# Nanobody mutants against an abasic site processing protein

Target, the abasic site processing protein from Betaproteobacteria: MIPPSSKERIPKTKEGRRMSTNNARSETVAKAWTYRFPWARGQRCLIPAISYDEPYWGITHADPMAATKNTWWRFWRADGQAWALAGLWSEWTDPATGEVVPNFTALTQNCDEHPLLNLMHKPDPKLPPHAQDKRAVVPIEFADWDRWLEGTVEEASALIRVPGLEVFRHGPADPVKGAGVVLNLT

Starting nanobody, numbered sequentially along the chain: QVQLQESGGGTVQPGGSLKLSCSAAPEIFRRALYMGWFRQAPGQEREFVAGIQMSNGYTYYADSVKGRFTISRDNAMNAVYLQMNSVKAEDTAVYYCAAKTVNDDDDDDEYVSYWGQGTQVTVSS

In silico complex, binder last:
């Protein structure tokens, strides 16, 4: 999501490179400067994805010492449907041109206690294994789409949860050829 | 400075029991994604025996040792153990402790591997 005070449509680092759009942490979204007003206004969206990939840092190989670096893990729904990932939308006005630019971001949630999702993302060795603040996307079930999009903030907040293991089909990603949304949750 | 140190090897009779220990340097244990045991008999390739996924505590075993060997850990002692029960002649080997850790460099996605020096287990009457 483009910060309200941004001078550019795609913010850049001080080295002049384009910034990645950050995900919004659902635990702080009501207070975060970039997200608090879109959240309070109910400016919620659903981001469709066939699958998504996460960096895998677990060890499940038959020869666990053979791997030299992390791999990528792909997640599909077990029921064969596309994901609907919780997001926020907003509008940014370019101060140079007056152009109104719609934009969006994905919500994230803590997954430290989830036995599969906690294997994603490089662990910080300075933090305890169960307090890593690992991030996951927020899938919204079809039956809850209308309540996510049109419900109160309290109703929408109740839908932010990590799904049970049975919701996921998952495994090592092949080289990605372009389908699906790739989220950096850290 | 010793990074992984095995102990507890020795001679044991068929059907007997033996407990191997692996003590890790604190920084190795703290960064470990995996710790486990491998073994190598003369003239054979090193083979996986047992391991622990450190983040969730899941254990897994080679088929040849399932039901006879148990891997465990002691976080306070920075150690993992291999309890060997109902040992057989085919269990005779050098047993190696191994660890796979994160790199401390935030930009580095490569694992760091550590191996102990090995401890001999001999199953004989």
């Amino acid at each position: 999501m483009i910060p309200p005070s941004s001078k550019e449509r795609i913010p850049k680092t001080k080295e002049g490179r384009r910034m990645s759009t950050n995900n919004a942490r659902s635990e702080t979204v009501a207070k975060a400067w970039t997200y608090r007003f879109p959240w309070a206004r109910g400016q919620r969206c659903l981001i469709p994805a066939i699958s998504y990939d996460e960096p895998y840092w677990g060890i499940t190989h038959a020869d666990p010492m053979a791997a030299t670096k992390n791999t990528w893990w792909r997640f599909w729904r077990a029921d064969g449907q596309a994901w609907a990932l919780a997001g926020l939308w907003s509008e940014w006005t370019d101060p140079a041109t007056g152009e109104v630019v719609p934009n969006f971001t994905a919500l994230t949630q803590n997954c430290d206690e989830h036995p599969l999702l906690n294997l994603m993302h490089k662990p910080d060795p300075k933090l305890p294994p169960h307090a890593q603040d690992k991030r996951a996307v927020v899938p919204i079930e079809f039956a809850d789409w209308d309540r996510w999009l049109e419900g109160t903030v309290e109703e929408a907040s109740a839908l932010i949860r990590v799904p049970g293991l049975e919701v996921f089909r998952h495994g090592p990603a092949d080289p990605v050829k372009g389908a699906g949304v790739v989220l950096n949750l850290t | 400075q010793v990074q992984l140190q095995e102990s507890g090897g020795g001679t044991v009779q068929p059907g007997g029991s033996l407990k191997l220990s692996c003590s890790a340097a604190p920084e190795i244990f703290r960064r470990a994604l995996y710790m486990g045991w491998f073994r190598q008999a003369p003239g054979q390739e090193r083979e996986f025996v047992a391991g622990i996924q450190m983040s969730n505590g899941y254990t897994y075993y080679a088929d040849s040792v399932k039901g006879r060997f148990t891997i465990s850990r002691d976080n306070a002692m920075n150690a993992v153990y291999l309890q060997m029960n109902s040992v057989k002649a085919e269990d005779t080997a050098v047993y190696y402790c191994a660890a796979k850790t994160v790199n401390d460099d935030d930009d580095d996605d490569e694992y760091v591997s550590y191996w102990g020096q090995g401890t001999q287990v001999t199953v004989s009457s």

All structures and binding outcomes here were computed, not measured.

## The Met65 helix and the loop after it

Scoring Tyr34→Phe with Lys100→His suggested better binding than the starting nanobody's. In CDR1, Phe34 still lay against target Ile59, Pro64 and Met65, a nonpolar patch that may suit a ring without a hydroxyl. In CDR3, His100 kept hydrogen bonds to the target's Pro64 and Met65 backbone but lost Ala67 and Ile59. Both mutations were carried forward, making this the incumbent.

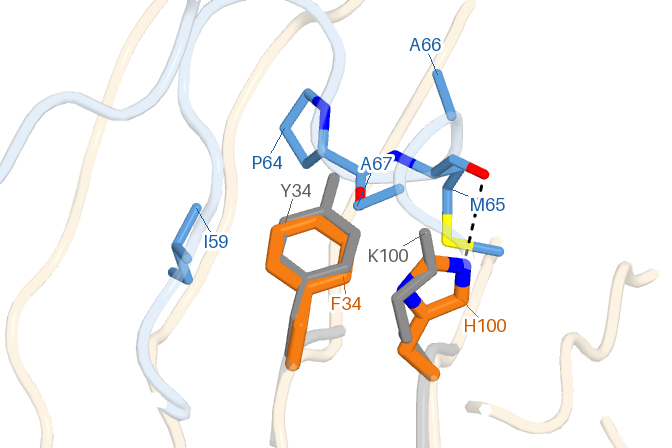
Tyr34→Phe and Lys100→His near target Ile59 and Pro64–Ala67, with old side chains gray, new ones orange and target residues blue. Only one of the repeated predictions is pictured each time, with dashes for its possible hydrogen bonds; the text follows the consensus of the predictions, so the two can differ.

Asp109→Lys with Tyr111→Leu was modeled next and appeared to impair binding severely. No reliable pose emerged. Tyr111 had covered target Trp57 and Ala67–Asn70, perhaps too broad a surface for leucine, and Lys109 may have been repelled by nearby target lysines.

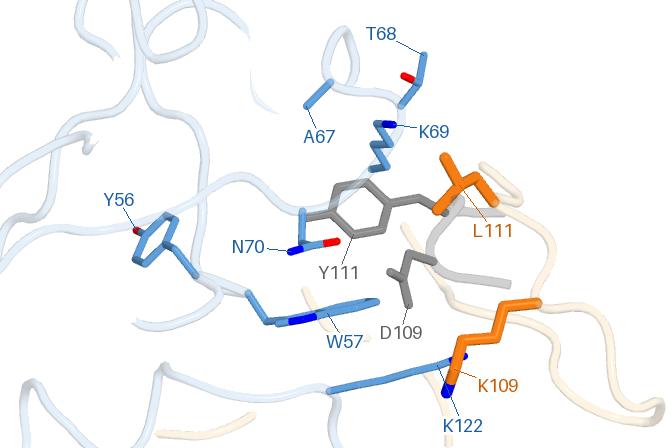
Asp109→Lys and Tyr111→Leu, overlaid on the earlier pose, near target Trp57, Ala67–Asn70 and Lys122.

## The CDR2 edge and the CDR3 flank

Judged against the incumbent, the Tyr58→Asn, Tyr60→Lys mutant's predicted hold was neither firmer nor looser. Position 58 let go of target Asn184 and Leu185, and Lys60 only grazed His61, suggesting that these CDR2 rings contributed little.

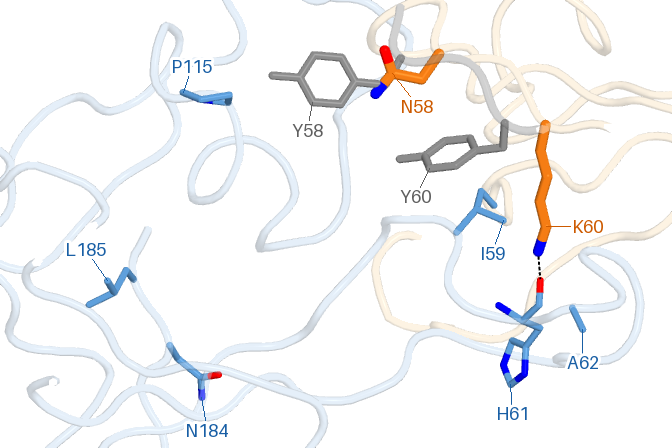
Tyr58→Asn and Tyr60→Lys near target Ile59, His61, Asn184 and Leu185.

Scoring Asn56→Trp with Glu110→Leu suggested much poorer binding. Both original residues had been marginal at the interface. Bulky Trp56 reached target Asp112, Glu113 and His130, while Leu110 found no lasting partner. The nanobody shifted and its Phe34 left target Pro64 and Met65, probably a costly trade.

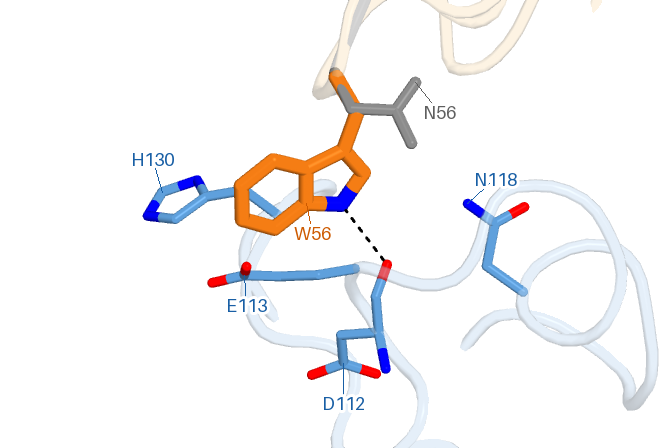
Asn56→Trp, with the old binder overlaid on the new pose, near target Asp112, Glu113 and His130.

In the model, Ser55→Ala with Tyr111→Phe appeared to enhance binding. Ala55 stayed at the fringe, near target Asn118 and Leu119. Phe111 preserved the tyrosine's contacts, including a backbone hydrogen bond with target Thr68, so the hydroxyl seemed dispensable. His100 also gained target Ala67. Neither mutation could be credited alone, and both entered the incumbent.

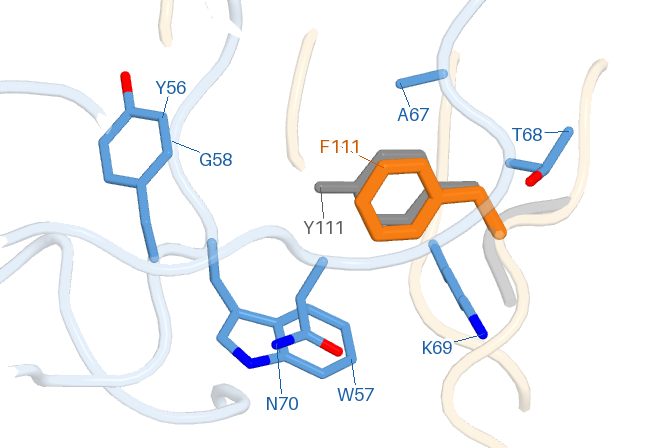
Tyr111→Phe against target Trp57 and Ala67–Asn70.

The Phe111→Ser, Ser113→Val mutant's predicted hold was far looser than the incumbent's. Ser111 only brushed target Ala67, giving up Trp57 and Thr68–Asn70. Val113 settled against target Met65 and CDR2 added hydrogen bonds, but these apparently could not replace the ring.

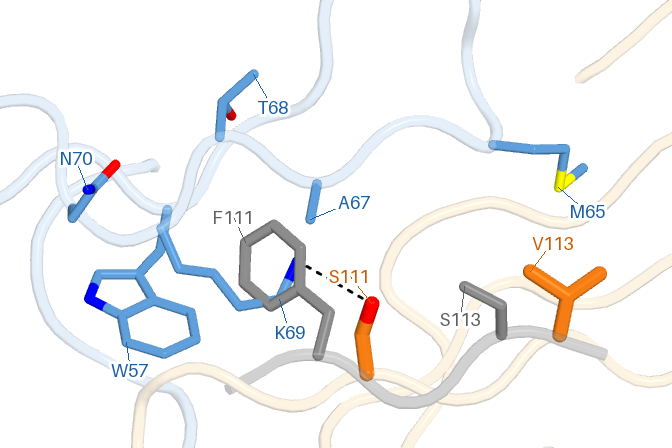
Phe111→Ser and Ser113→Val near target Trp57, Met65 and Ala67–Asn70.

Scoring Tyr58→Gly with Tyr60→Arg suggested essentially unchanged binding. Gly58 lost target Asn184 and Leu185, while Arg60 still met Ile59 and hydrogen-bonded to the His61 backbone. This edge again seemed tolerant of very different side chains.

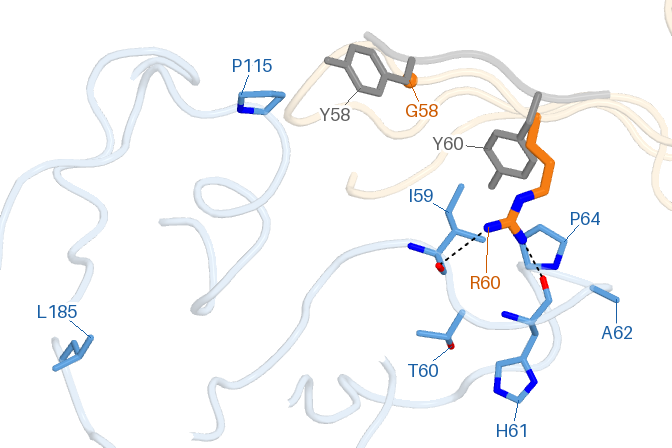
Tyr58→Gly and Tyr60→Arg near target Ile59–Ala62 and Leu185.

## The Ile59 and Pro123 patches

Phe34→Met with Glu110→Trp, once modeled, appeared to impair binding greatly. The complex could not be placed with confidence. Flexible methionine may have fitted target Ile59, Pro64 and Met65 less well than a ring, or losing the acid near target Lys69 may have mattered.

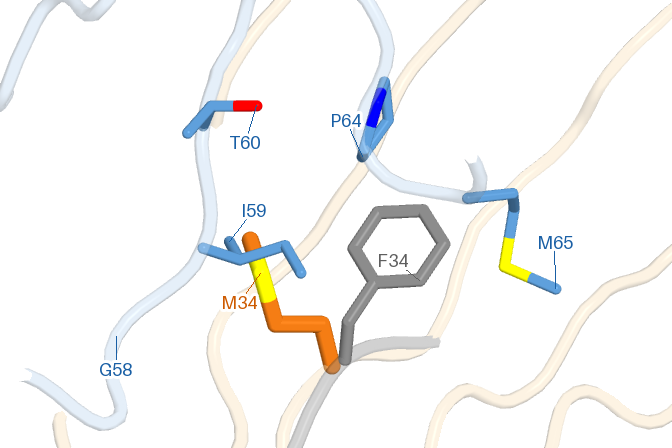
Phe34→Met, overlaid on the earlier pose, near target Ile59, Pro64 and Met65.

Against the incumbent, Arg30→Trp with Gln53→Met gave a looser predicted hold. Position 30 swapped target Pro125 for Pro129. Met53 kept target Ile59 and Leu119 and added Leu183, but lacked the amide that had hydrogen-bonded to the Ile59 backbone, a plausible cost.

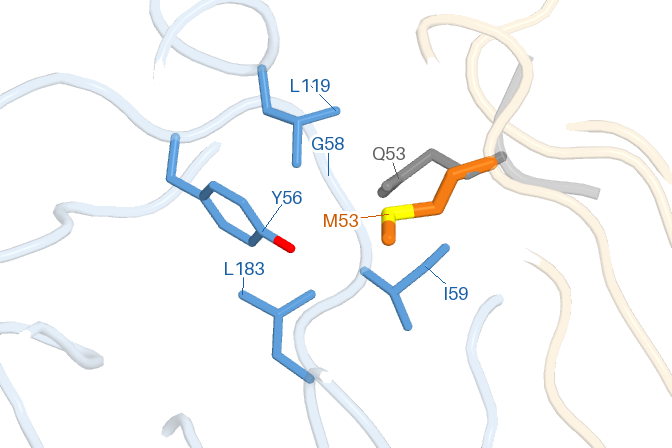
Gln53→Met near target Ile59, Leu119 and Leu183.

Scoring Phe34→Trp with Tyr58→Asn suggested far poorer binding, and the pose was uncertain. Since Asn58 had been tolerated earlier, the likelier cause was tryptophan crowding target Ile59, Pro64 and Met65.

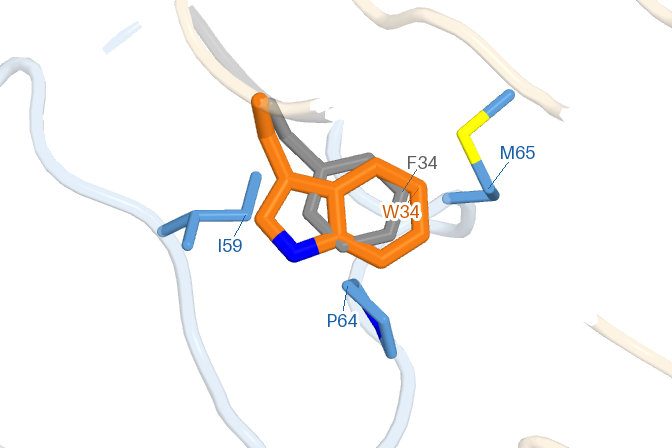
Phe34→Trp, overlaid on the earlier pose, near target Ile59, Pro64 and Met65.

Modeling Val102→Glu with Ser113→Asp pointed to sharply impaired binding. No dependable structure resulted. Val102 had nestled among target Trp57, Lys122, Pro123 and Pro125, and Ser113 had skimmed Met65, so both acids probably faced largely nonpolar surroundings.

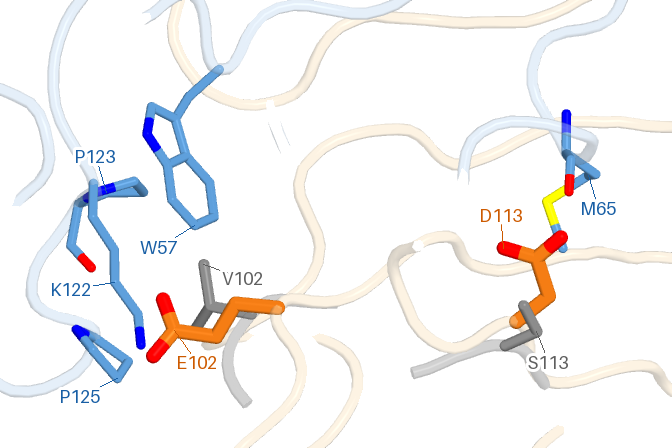
Val102→Glu and Ser113→Asp, overlaid on the earlier pose, near target Trp57, Met65, Pro123 and Pro125.

Compared with the incumbent, the Leu33→Lys, Phe34→Tyr mutant's predicted hold was much looser. Its placement was also unresolved. Tyr34 had been accommodated in the starting nanobody, so suspicion fell mainly on the charge replacing Leu33 against target Trp57 and Pro123.

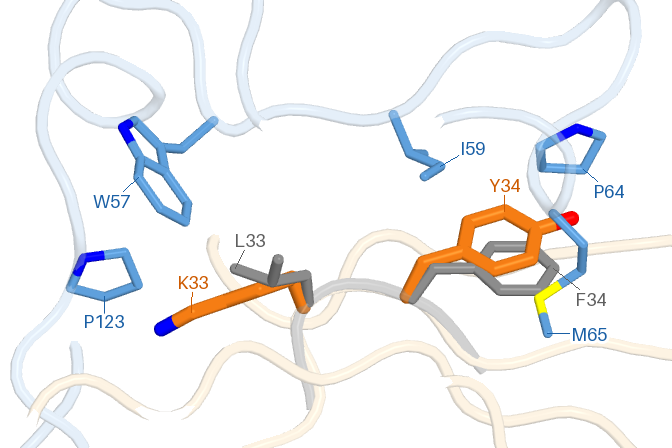
Leu33→Lys and Phe34→Tyr, overlaid on the earlier pose, near target Trp57, Ile59, Met65 and Pro123.

## Lys122 and the Ala67–Asn70 loop

Scoring Asp108→Ser suggested about the same binding. The hydrogen bond to target Lys122 came from the nanobody's backbone and survived, which probably explains why the acid could be spared.

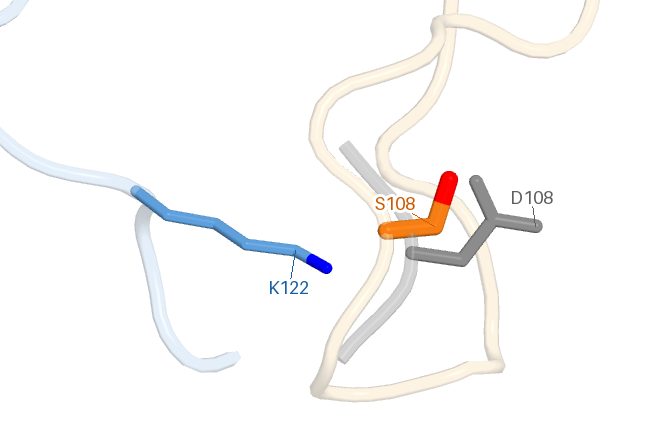
Asp108→Ser beside target Lys122.

As modeled, Tyr58→His with Phe111→His appeared to impair binding heavily. His58 retained target Leu185. His111 kept target Trp57, Ala67 and Thr68 but lost Lys69, Asn70 and the backbone hydrogen bond. Given the tolerance at 58, the smaller, more polar ring at 111 was the likelier problem.

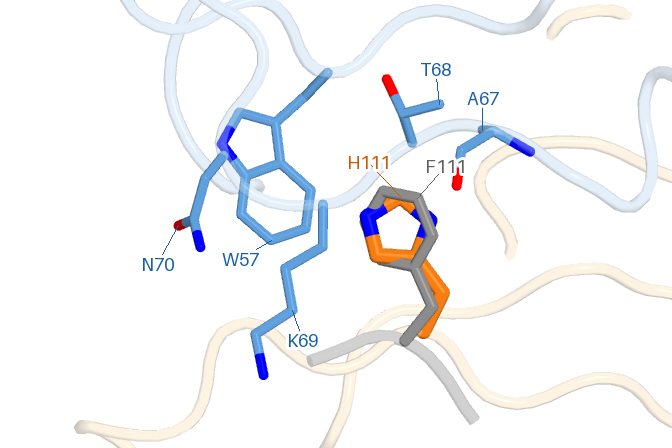
Phe111→His against target Trp57 and Ala67–Asn70.

The Asp109→Tyr, Phe111→Ser mutant was predicted to hold more loosely than the incumbent. Both positions left target Trp57. Tyr109 only grazed target Thr68, and Ser111 hydrogen-bonded to that residue's backbone, apparently a poor substitute for the ring's broad coverage.

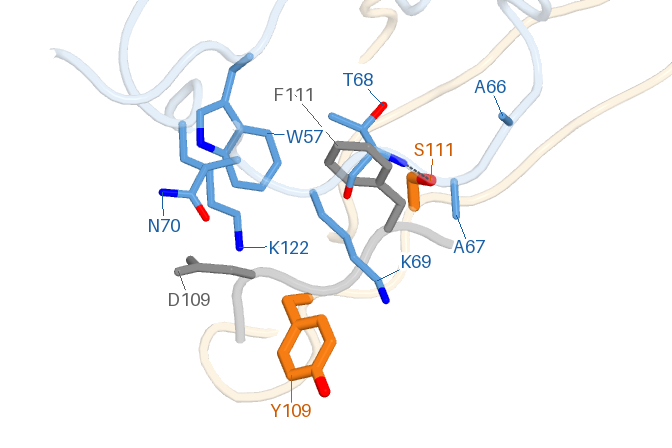
Asp109→Tyr and Phe111→Ser near target Trp57, Ala67–Asn70 and Lys122.

## Around Ile59 and Met65

Scoring His100→Lys suggested better binding, and this reversion became the incumbent. Lysine regained target Ile59 and hydrogen-bonded to the Met65 and Ala67 backbone, giving up Pro64. Its long chain and amine likely suited a nonpolar surface beside backbone carbonyls. In hindsight, the first mutant's gain probably came from Phe34.

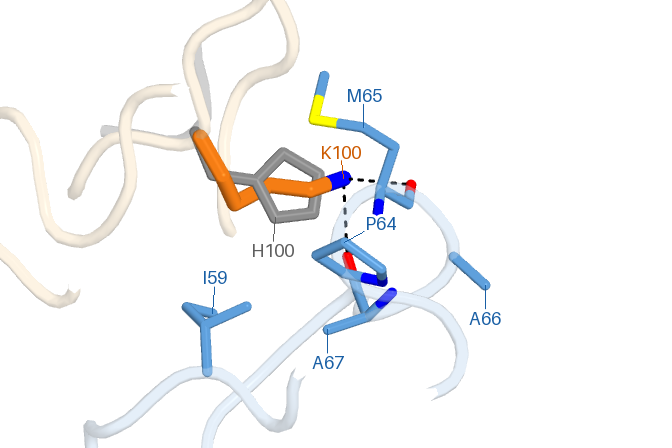
His100→Lys near target Ile59 and Pro64–Ala67.

Tyr60→His with Asp108→Ser appeared to leave modeled binding unaffected. His60 stayed against target His61 without the tyrosine's hydrogen bond to Ile59, and Ser108 kept its backbone bond to target Lys122. Asp109 lost its salt bridge to that lysine at no evident cost.

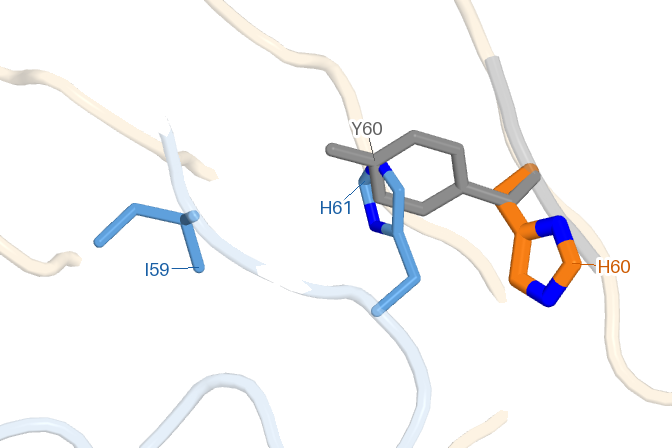
Tyr60→His near target Ile59 and His61.

Judged against the incumbent, the Phe34→Tyr, Ala99→Met mutant's predicted hold was looser. Tyr34 lost target Met65, which Met99, like the alanine before it, only skimmed. This fitted a preference for phenylalanine at 34, though the bulkier Met99 may have contributed.

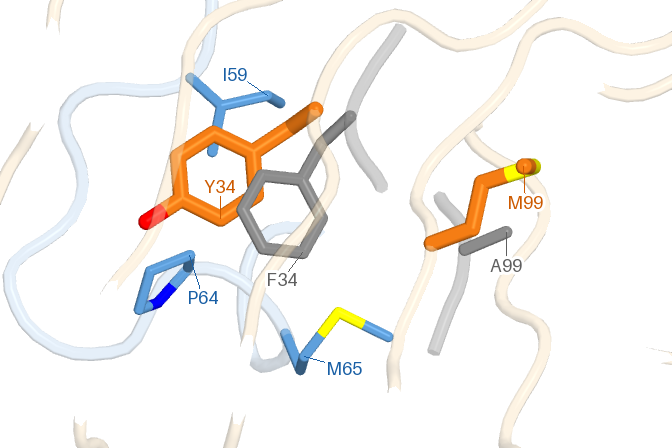
Phe34→Tyr and Ala99→Met near target Ile59, Pro64 and Met65.

## The interface as a whole

The best design carried Tyr34→Phe, Ser55→Ala and Tyr111→Phe, with Lys100 restored. It was predicted to bind far better than the start, through a confidently modeled interface.

Final nanobody: QVQLQESGGGTVQPGGSLKLSCSAAPEIFRRALFMGWFRQAPGQEREFVAGIQMANGYTYYADSVKGRFTISRDNAMNAVYLQMNSVKAEDTAVYYCAAKTVNDDDDDDEFVSYWGQGTQVTVSS

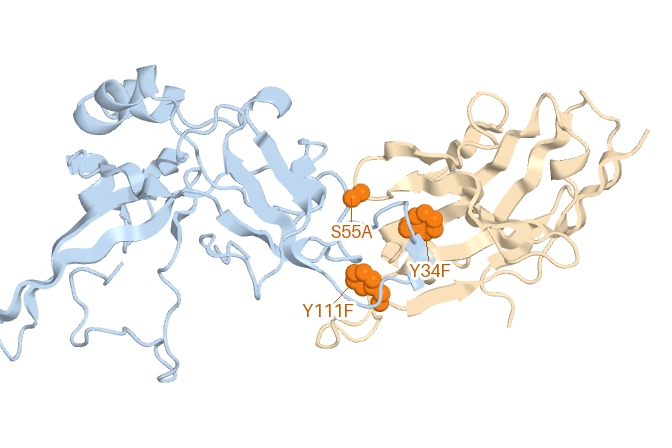
The final complex, with the target pale blue, the nanobody pale orange and side chains that differ from the start as orange spheres.

The predictions favored nonpolar cover for target Ile59, Pro64 and Met65, with phenylalanine at nanobody position 34 supported by framework Phe38, Phe48 and Trp115. They favored another phenylalanine at 111, spanning target Trp57 and Ala67–Asn70, and lysine over histidine at 100 to reach the target's backbone. Hydrophobic Leu33 and Val102 appeared to suit the surface around target Pro123, and Gln53 supplied a hydrogen bond to target Ile59. Nanobody positions 58, 60 and 108 tolerated change.

The predictions disfavored smaller or more polar residues at 111, tryptophan or methionine at 34, charges at 33 and 102, and bulk at 56, although each of these was tested only alongside a second mutation.